# Side-chain swaps in an antibody against a DUF2764 protein

The target was a DUF2764 domain-containing protein from the PVC group.

Target sequence: MYYALIASLPHLTLEKEPQISADSFREACRSTVSADEYDVLNALLQGSVKHPSTHSFAQRWFGAETQLRNAVATQRAQARGVDVKTFIRPHTGFLGWIETHVQEAFVADNPAEQERILDGARWQLAEDFIREDTFGFAKLAAYAVQLRLATRWNRMDDNTGRENLEKTITLNTESEAAAVN

Starting antibody Fv, with heavy (HC) and light (LC) chains each numbered sequentially: VH: EVQLVQSGAEVKKPGASVKVSCKASGYTSILDSIHWVRQAPGQGLEWIGGIFVIYKVAKYRQKFQGRVTMTADTSTSTVYMELSSLRSEDTAVYYCARLVKPSSDESTFFTLGVWGQGTLVTVSS VL: DVQVTQSPSSLSASVGDRVTITCRSSQSLLYLGIINLLSWYLHKPGKAPQLLIYEASNRASGVPDRFSGSGSGTDFTLTISSLQPEDFATYYCMQLLQFPYTFGQGTKVEIK

Predicted complex (target, then binder):
Amino acid sequence: MYYALIASLPHLTLEKEPQISADSFREACRSTVSADEYDVLNALLQGSVKHPSTHSFAQRWFGAETQLRNAVATQRAQARGVDVKTFIRPHTGFLGWIETHVQEAFVADNPAEQERILDGARWQLAEDFIREDTFGFAKLAAYAVQLRLATRWNRMDDNTGRENLEKTITLNTESEAAAVN
Amino acid sequence: EVQLVQSGAEVKKPGASVKVSCKASGYTSILDSIHWVRQAPGQGLEWIGGIFVIYKVAKYRQKFQGRVTMTADTSTSTVYMELSSLRSEDTAVYYCARLVKPSSDESTFFTLGVWGQGTLVTVSS
Amino acid sequence: DVQVTQSPSSLSASVGDRVTITCRSSQSLLYLGIINLLSWYLHKPGKAPQLLIYEASNRASGVPDRFSGSGSGTDFTLTISSLQPEDFATYYCMQLLQFPYTFGQGTKVEIK
Repeated sequence: MYYALIASLPHLTLEKEPQISADSFREACRSTVSADEYDVLNALLQGSVKHPSTHSFAQRWFGAETQLRNAVATQRAQARGVDVKTFIRPHTGFLGWIETHVQEAFVADNPAEQERILDGARWQLAEDFIREDTFGFAKLAAYAVQLRLATRWNRMDDNTGRENLEKTITLNTESEAAAVN
Repeated sequence: EVQLVQSGAEVKKPGASVKVSCKASGYTSILDSIHWVRQAPGQGLEWIGGIFVIYKVAKYRQKFQGRVTMTADTSTSTVYMELSSLRSEDTAVYYCARLVKPSSDESTFFTLGVWGQGTLVTVSS
Repeated sequence: DVQVTQSPSSLSASVGDRVTITCRSSQSLLYLGIINLLSWYLHKPGKAPQLLIYEASNRASGVPDRFSGSGSGTDFTLTISSLQPEDFATYYCMQLLQFPYTFGQGTKVEIK
């Protein structure tokens, strides 16, 4: 139970610059969570595709992220008429919700818009995976995911300079493949 | 239970436009999409397009591209379909339908499970 | 575009009869080798379409046991095991594999 830590964390929204950095969040967690929990939070902050864990949030999240990446690869392969088999990675669990929302992301014509929509879906998945653990590790883990997404979203907003258009986009579709390695 | 309530019947002349509304009562999901399907007299069901409400992106069947526009107002939970340059063959009942998960099983794909009552659009000179 | 074709276009049957409607897709609807993205609908004049079957074989909530769906890949069947008076309607299959979503042309079931 991490009530005091969670209560101290600034509220996040996808559209706004986070009031806390990833390093500040790590430091706030380091003295409070277990070493195993801390390793999971780091993997989430880095956008890792997988990380060994017994925690239910982490198992659901890494399974869902892999499923999402497989669905994206499938959509891209279909558009080019190529075999996606070599790009598909095994994962635990299966959520029909992910498949539907990846299909919807590919309604948008440009890759940047697709990535913005996908990041909004990731945001919602993290929120849903808290379940009832609103003062426990699942909340901290969801916060780590959402902090990474908001940080990336606002860097893209600064680069474009189109504040009103970007505020009407509720989801971010940015890919974080580089953080895995 | 979630319901979709559509605007009333319309009578239009060829060349005009029509805008049909679809309001979701009890709307709670920001990631839902609303699709439009029509049935002309003596014909089958035809998908026109869909709008992904929170993303405000839309996909249209090619035959309607350039004549149809779908928009959403998330503050009122209302989606609109506007069809321009109306022809007599556009006479039809127009339905909105919500893409929903049809079971409690999380592995289940979404499908068109909740439908509005339909809006008759008549195009005559 | 994925095309789906129904057979027959219409049929007449008596209460209690077993009715079979087929739907054939121009390409496989078996997504990722695990789920068939095909739904069946019932449509009566003056009413909204009603979802009967999703993922080819699962009954929607509140749909009577006499309705069943089967098939995989490109060939699908809707079966009504014992036709009732309220089953007079037009039946449609719809694929959800990819945009545009497409319906079969419909099968009108008339009660003798």

All structures and binding outcomes described here were predicted computationally, not measured.

## Step 1: HC Glu106

The first swap put tyrosine in place of HC Glu106 in CDR-H3. The glutamate lay against target Leu95, shared a backbone hydrogen bond with target Gly96 and formed a salt bridge with target Arg131. The variant scored far below the starting design and had no reliable predicted pose. Losing the charge pair was a likely cause.

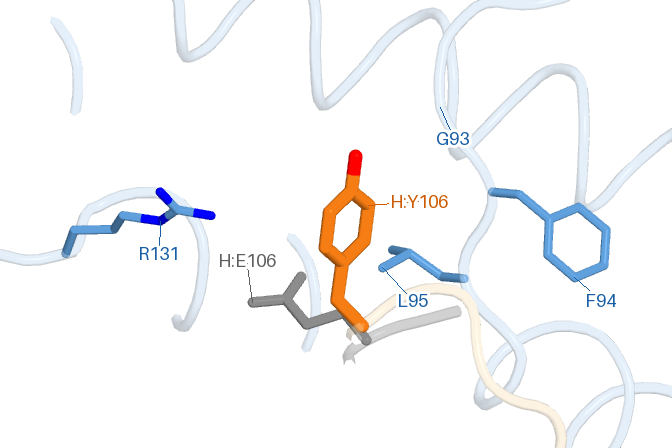
Tyrosine (orange) in place of HC Glu106 (gray), with target Phe94, Leu95 and Arg131 (blue). In every panel, a dashed line is a polar contact in that particular model; the text follows the consensus of the predictions, so the two can differ.

## Step 2: HC Glu106

Next came isoleucine in place of HC Glu106, the partner of target Arg131. It scored far below the current lead, still the starting design, and could not be placed with confidence. A hydrophobic side chain might suit target Leu95, but apparently could not make up for the missing carboxylate.

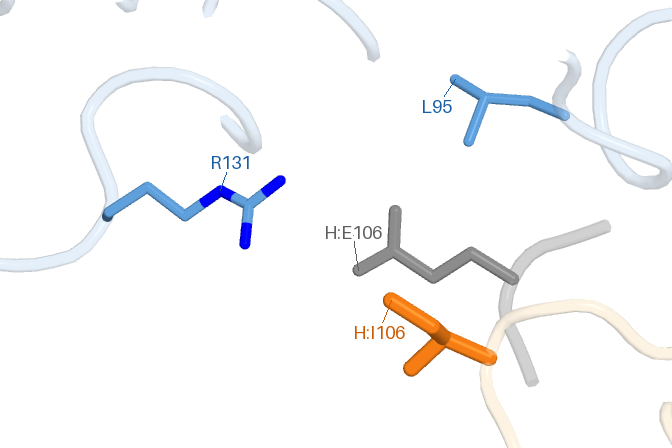
Isoleucine in place of HC Glu106, overlaid on the earlier pose beside target Leu95 and Arg131.

## Step 3: HC Ser33

In CDR-H1, glycine was tried in place of HC Ser33, which hydrogen-bonded to target Glu104. The result scored below the current lead, with an uncertain pose. Glycine offers no hydroxyl to the target's carboxylate and may also have loosened the backbone.

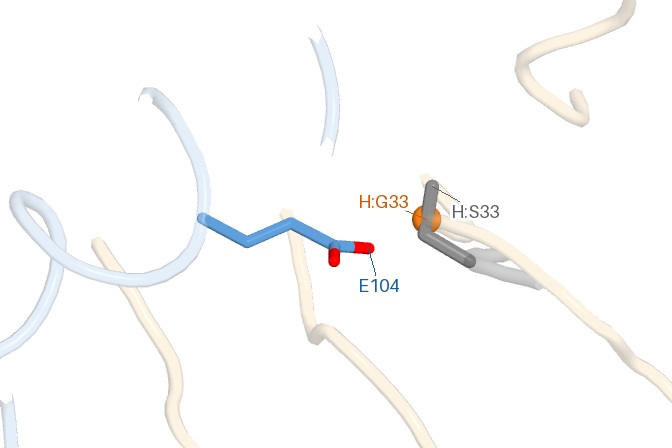
Glycine in place of HC Ser33, with target Glu104.

## Step 4: HC Leu31 and HC Phe110

This step combined serine in place of HC Leu31 (CDR-H1) with glycine in place of HC Phe110 (CDR-H3). The leucine had no consistent target contact, while the phenylalanine rested on target Trp97 and Thr100. Together the swaps scored far below the current lead, and no dependable pose emerged. Lost nonpolar packing was a plausible cause, although neither swap was tested alone.

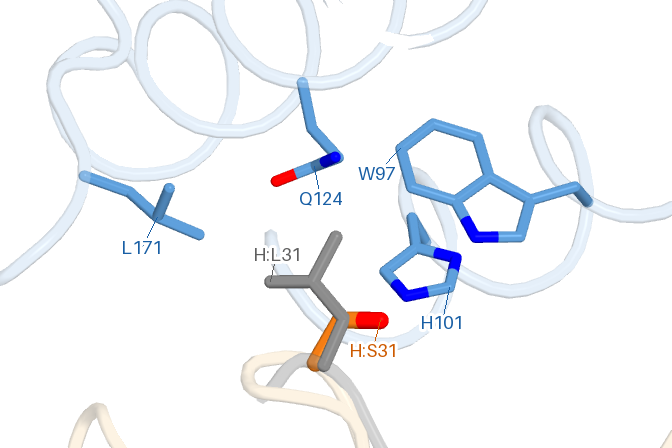
Serine in place of HC Leu31, overlaid on the earlier pose near target Trp97, His101 and Gln124.

## Step 5: HC Ser107

Phenylalanine went in place of HC Ser107, a CDR-H3 residue lying against target Phe94. This design scored far below the current lead. Its contacts could not be established, but the ring may have been too bulky for the space between the antibody and target loops.

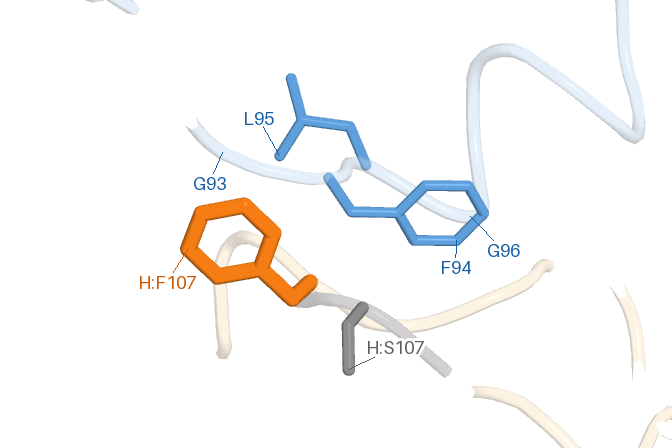
Phenylalanine in place of HC Ser107, beside target Gly93 through Gly96.

## Step 6: HC Phe52

In CDR-H2, arginine was put in place of HC Phe52, which touched target Glu104 and Val107. The swap scored below the current lead and left the pose in doubt. Despite the nearby glutamate, this site probably suited nonpolar packing better than a flexible, charged side chain.

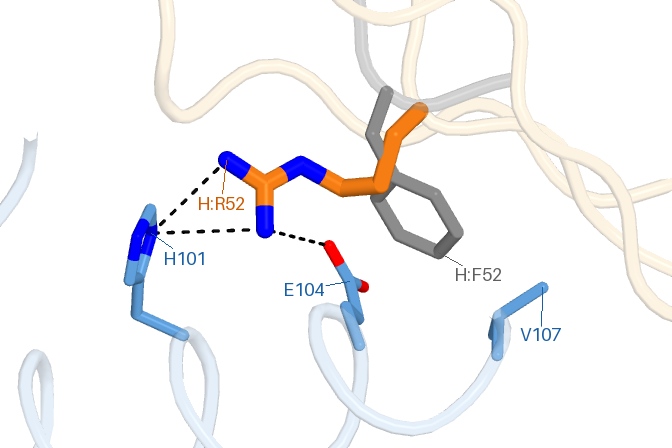
Arginine in place of HC Phe52, with target His101, Glu104 and Val107.

## Step 7: HC Glu106 and LC Phe99

Arginine in place of HC Glu106 was paired with tyrosine in place of LC Phe99 (CDR-L3). The glutamate bridged to target Arg131, and the phenylalanine contacted target Gln103 and Val107. The pair scored far below the current lead, without a trustworthy pose. Repulsion between arginines would fit the earlier losses at HC position 106, but the tyrosine's effect could not be separated.

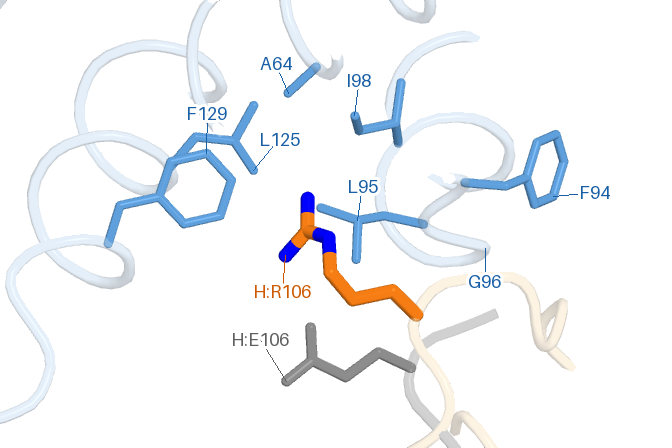
Arginine in place of HC Glu106, overlaid on the earlier pose near target Phe94, Leu95 and Gly96.

## Step 8: HC Ile54

Tyrosine was introduced in place of HC Ile54, a CDR-H2 residue with no stable target contact. The variant scored above the starting design and became the current lead. HC Tyr54 formed a hydrogen bond with target Glu15. Its length and hydroxyl group probably let it engage a loop that isoleucine could not.

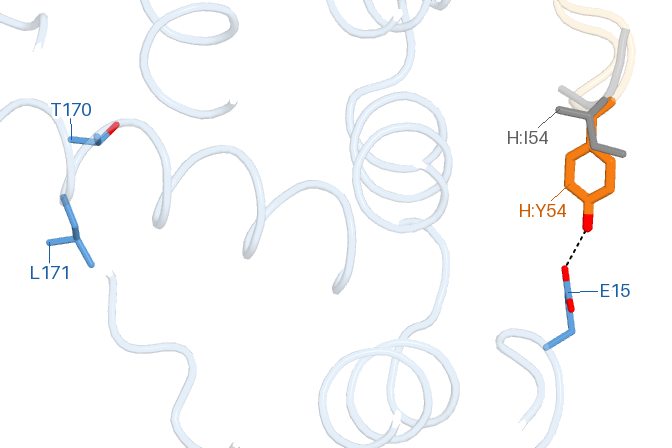
Tyrosine in place of HC Ile54, with target Glu15, Thr170 and Leu171.

## Step 9: HC Lys59

The next swap was arginine in place of HC Lys59, which lay against target Val107 from CDR-H2. It scored about level with the current lead and was not kept. Arginine touched the same valine, suggesting that either long side chain could serve. Elsewhere, HC His35 gained a hydrogen bond to target Glu104 without evident benefit.

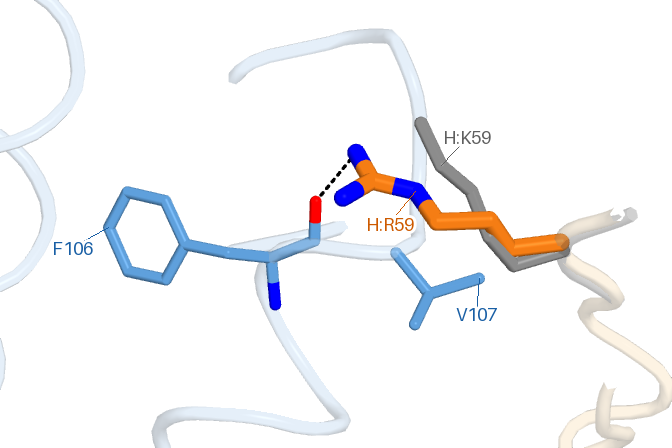
Arginine in place of HC Lys59, beside target Phe106 and Val107.

## Step 10: LC Leu32

CDR-L1 received phenylalanine in place of LC Leu32, which in the current lead rested on target Phe94. The design scored far below that lead and could not be positioned reliably. Both side chains are hydrophobic, so the ring's size or rigid shape was the likelier problem.

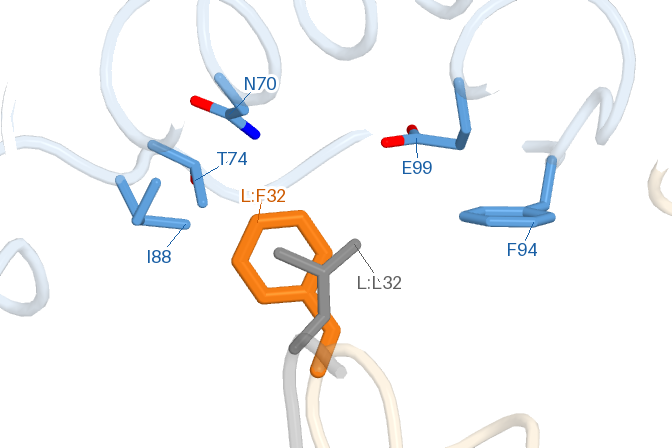
Phenylalanine in place of LC Leu32, with target Ile88, Phe94 and Glu99.

## Step 11: HC Leu99

Asparagine was tested in place of HC Leu99, a CDR-H3 residue that only grazed target Thr100 and Glu104. It scored far below the current lead, with no settled pose. Such light contacts did not explain the loss; the leucine may have supported the antibody's own loop.

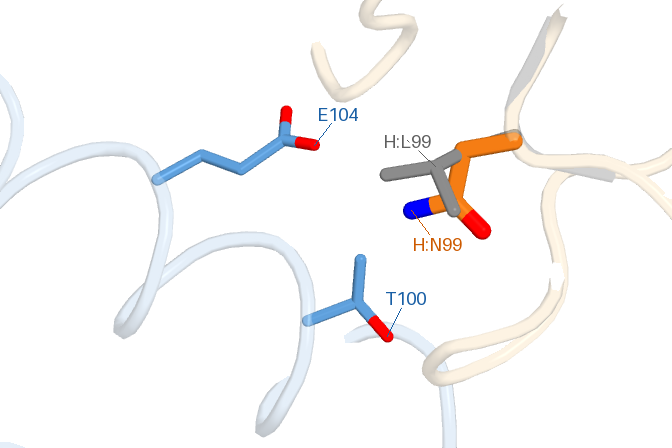
Asparagine in place of HC Leu99, overlaid on the earlier pose near target Thr100 and Glu104.

## Step 12: HC Phe110 and LC Ile35

This variant carried proline in place of HC Phe110 and phenylalanine in place of LC Ile35 (CDR-L1). HC Phe110 had rested on target Trp97 and Thr100, whereas the isoleucine had no regular target partner. Scoring far above the current lead, the variant replaced it.

HC Pro110 kept the same partners and LC Phe35 reached target Phe94, although LC Tyr101 lost its hydrogen bond to target Gln103. Proline may have stiffened CDR-H3 while preserving packing that glycine could not supply, and the new aromatic contact may have buried more nonpolar surface. Neither swap could be credited alone.

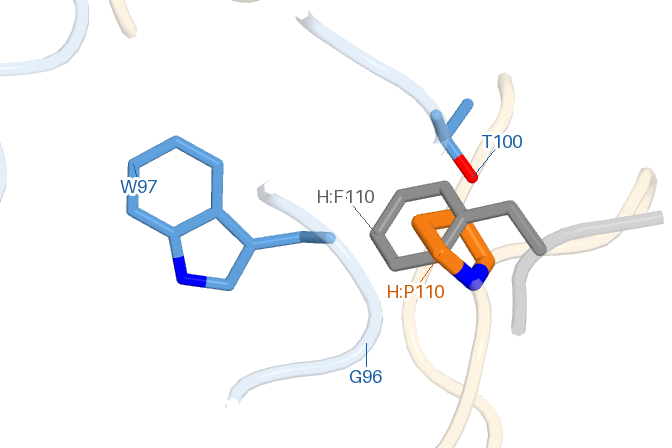
Proline in place of HC Phe110, with target Gly96, Trp97 and Thr100.

## Step 13: HC Ile30 and HC Leu99

Serine in place of HC Ile30 (CDR-H1) accompanied asparagine in place of HC Leu99. The isoleucine sat against target Gly120, and the leucine brushed target Thr100 and Glu104. The combination scored below the current lead. HC Ser30 only skimmed target Gln124, HC Asn99 kept the light contacts, and HC Glu106 lost its salt bridge to target Arg131. Reduced packing and the missing charge pair may both have contributed.

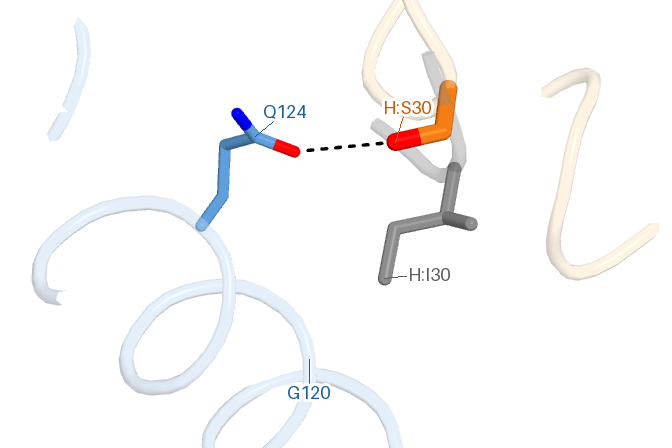
Serine in place of HC Ile30, with target Gly120 and Gln124.

## Step 14: HC Phe52

Serine went in place of HC Phe52, which by now contacted target His101, Glu104 and Ile117. The result scored below the current lead. Serine made no lasting target contact, probably because it was too short to reach these helical residues. New packing between HC Leu31 and target Ala121 evidently did not compensate.

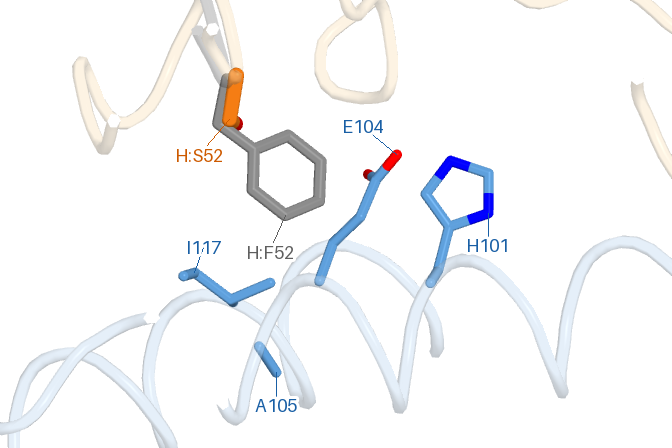
Serine in place of HC Phe52, with target His101, Glu104 and Ile117.

## Step 15: HC Ser29 and HC Leu99

Aspartate in place of HC Ser29 (CDR-H1) was combined with asparagine in place of HC Leu99. The serine lightly touched target Gln124, as the leucine did target Thr100 and Glu104. This pair scored far below the current lead, and its pose was unresolved. Given step 11, asparagine was a likely contributor, while aspartate's role remained unknown.

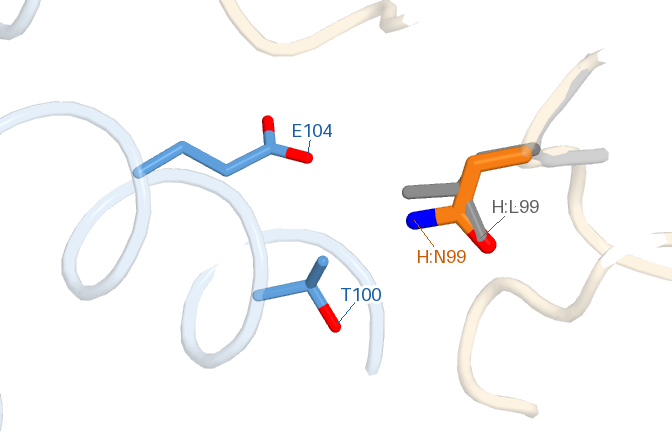
Asparagine in place of HC Leu99, superimposed on the earlier pose beside target Thr100 and Glu104.

## Step 16: HC Ala58

Threonine was tried in place of HC Ala58, a CDR-H2 residue in marginal contact with target Val107. The variant scored below the current lead. That contact stayed marginal, while HC Leu31 gained packing against target Ala121 and HC Tyr55 hydrogen-bonded to the backbone of target Gly120. These changes did not account for the decline.

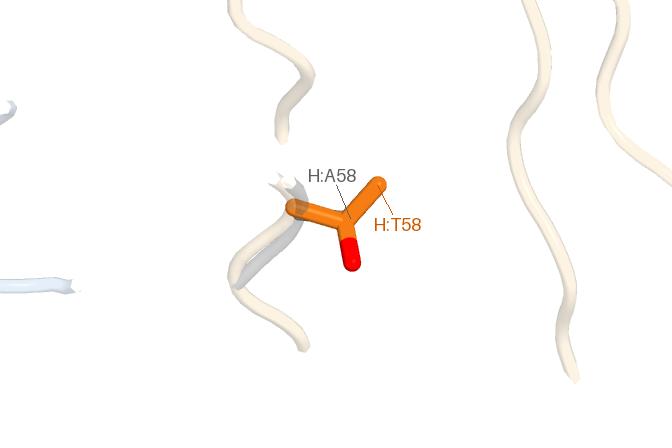
Threonine in place of HC Ala58, with no target residue near enough to show.

## Step 17: HC Phe52

Leucine was put in place of HC Phe52, whose ring lay against target His101, Glu104 and Ile117. This swap scored above the current lead and was kept. HC Leu52 retained contact with target Glu104 and Ile117. HC Leu31 also met target Ala121, but had done so in lower-scoring variants too. Set beside arginine, serine and phenylalanine, leucine suggested that a medium-sized nonpolar side chain fitted best.

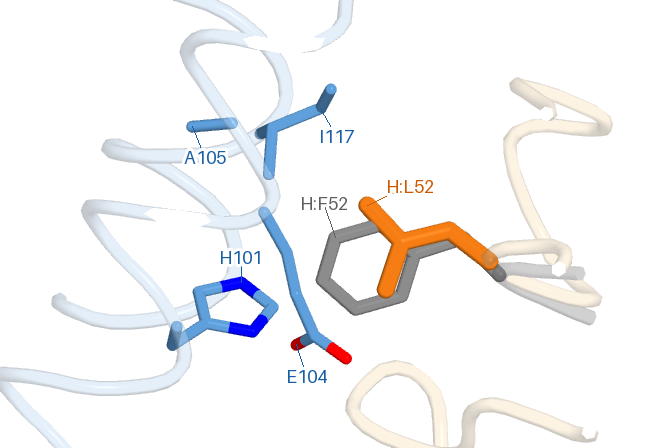
Leucine in place of HC Phe52, with target His101, Glu104 and Ile117.

## The final design

The design from step 17 was the best overall, scoring far above the start with a confidently predicted interface. It carried forward HC Leu52, HC Tyr54, HC Pro110 and LC Phe35.

Final sequence: VH: EVQLVQSGAEVKKPGASVKVSCKASGYTSILDSIHWVRQAPGQGLEWIGGILVYYKVAKYRQKFQGRVTMTADTSTSTVYMELSSLRSEDTAVYYCARLVKPSSDESTFPTLGVWGQGTLVTVSS VL: DVQVTQSPSSLSASVGDRVTITCRSSQSLLYLGIFNLLSWYLHKPGKAPQLLIYEASNRASGVPDRFSGSGSGTDFTLTISSLQPEDFATYYCMQLLQFPYTFGQGTKVEIK

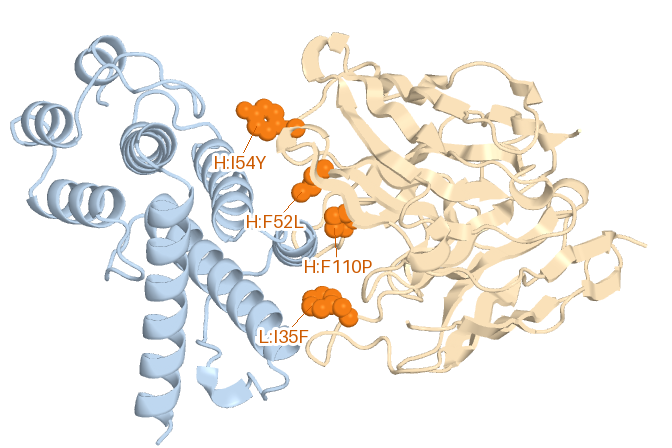
The final complex, with the target pale blue, the antibody pale orange and side chains differing from the start as orange spheres.

## What the target wants from a binder

The predictions favored suitable partners for the target's charged residues: HC Glu106 for target Arg131, HC Ser33 for target Glu104 and HC Tyr54 for target Glu15.

They also favored well-fitted nonpolar packing. HC Phe109, LC Leu32 and LC Phe35 gathered around target Phe94, HC Pro110 met target Trp97 and Thr100, and HC Leu52 lay against target Ile117. HC Pro110 and LC Phe35 were supported only as a pair. Other modelled contacts persisted without being tested alone, including hydrogen bonds from LC Tyr31 to target Glu99 and from the LC Leu97 backbone to target Gln103, and packing of HC Val57 and LC Phe99 against target Val107.

The predictions argued against removing the charge at HC 106 or the hydroxyl at HC 33, and against phenylalanine at HC 107 or LC 32. They likewise disfavored arginine or serine at HC 52. Even where target contact was slight, they preferred leucine to asparagine at HC 99 and alanine to threonine at HC 58.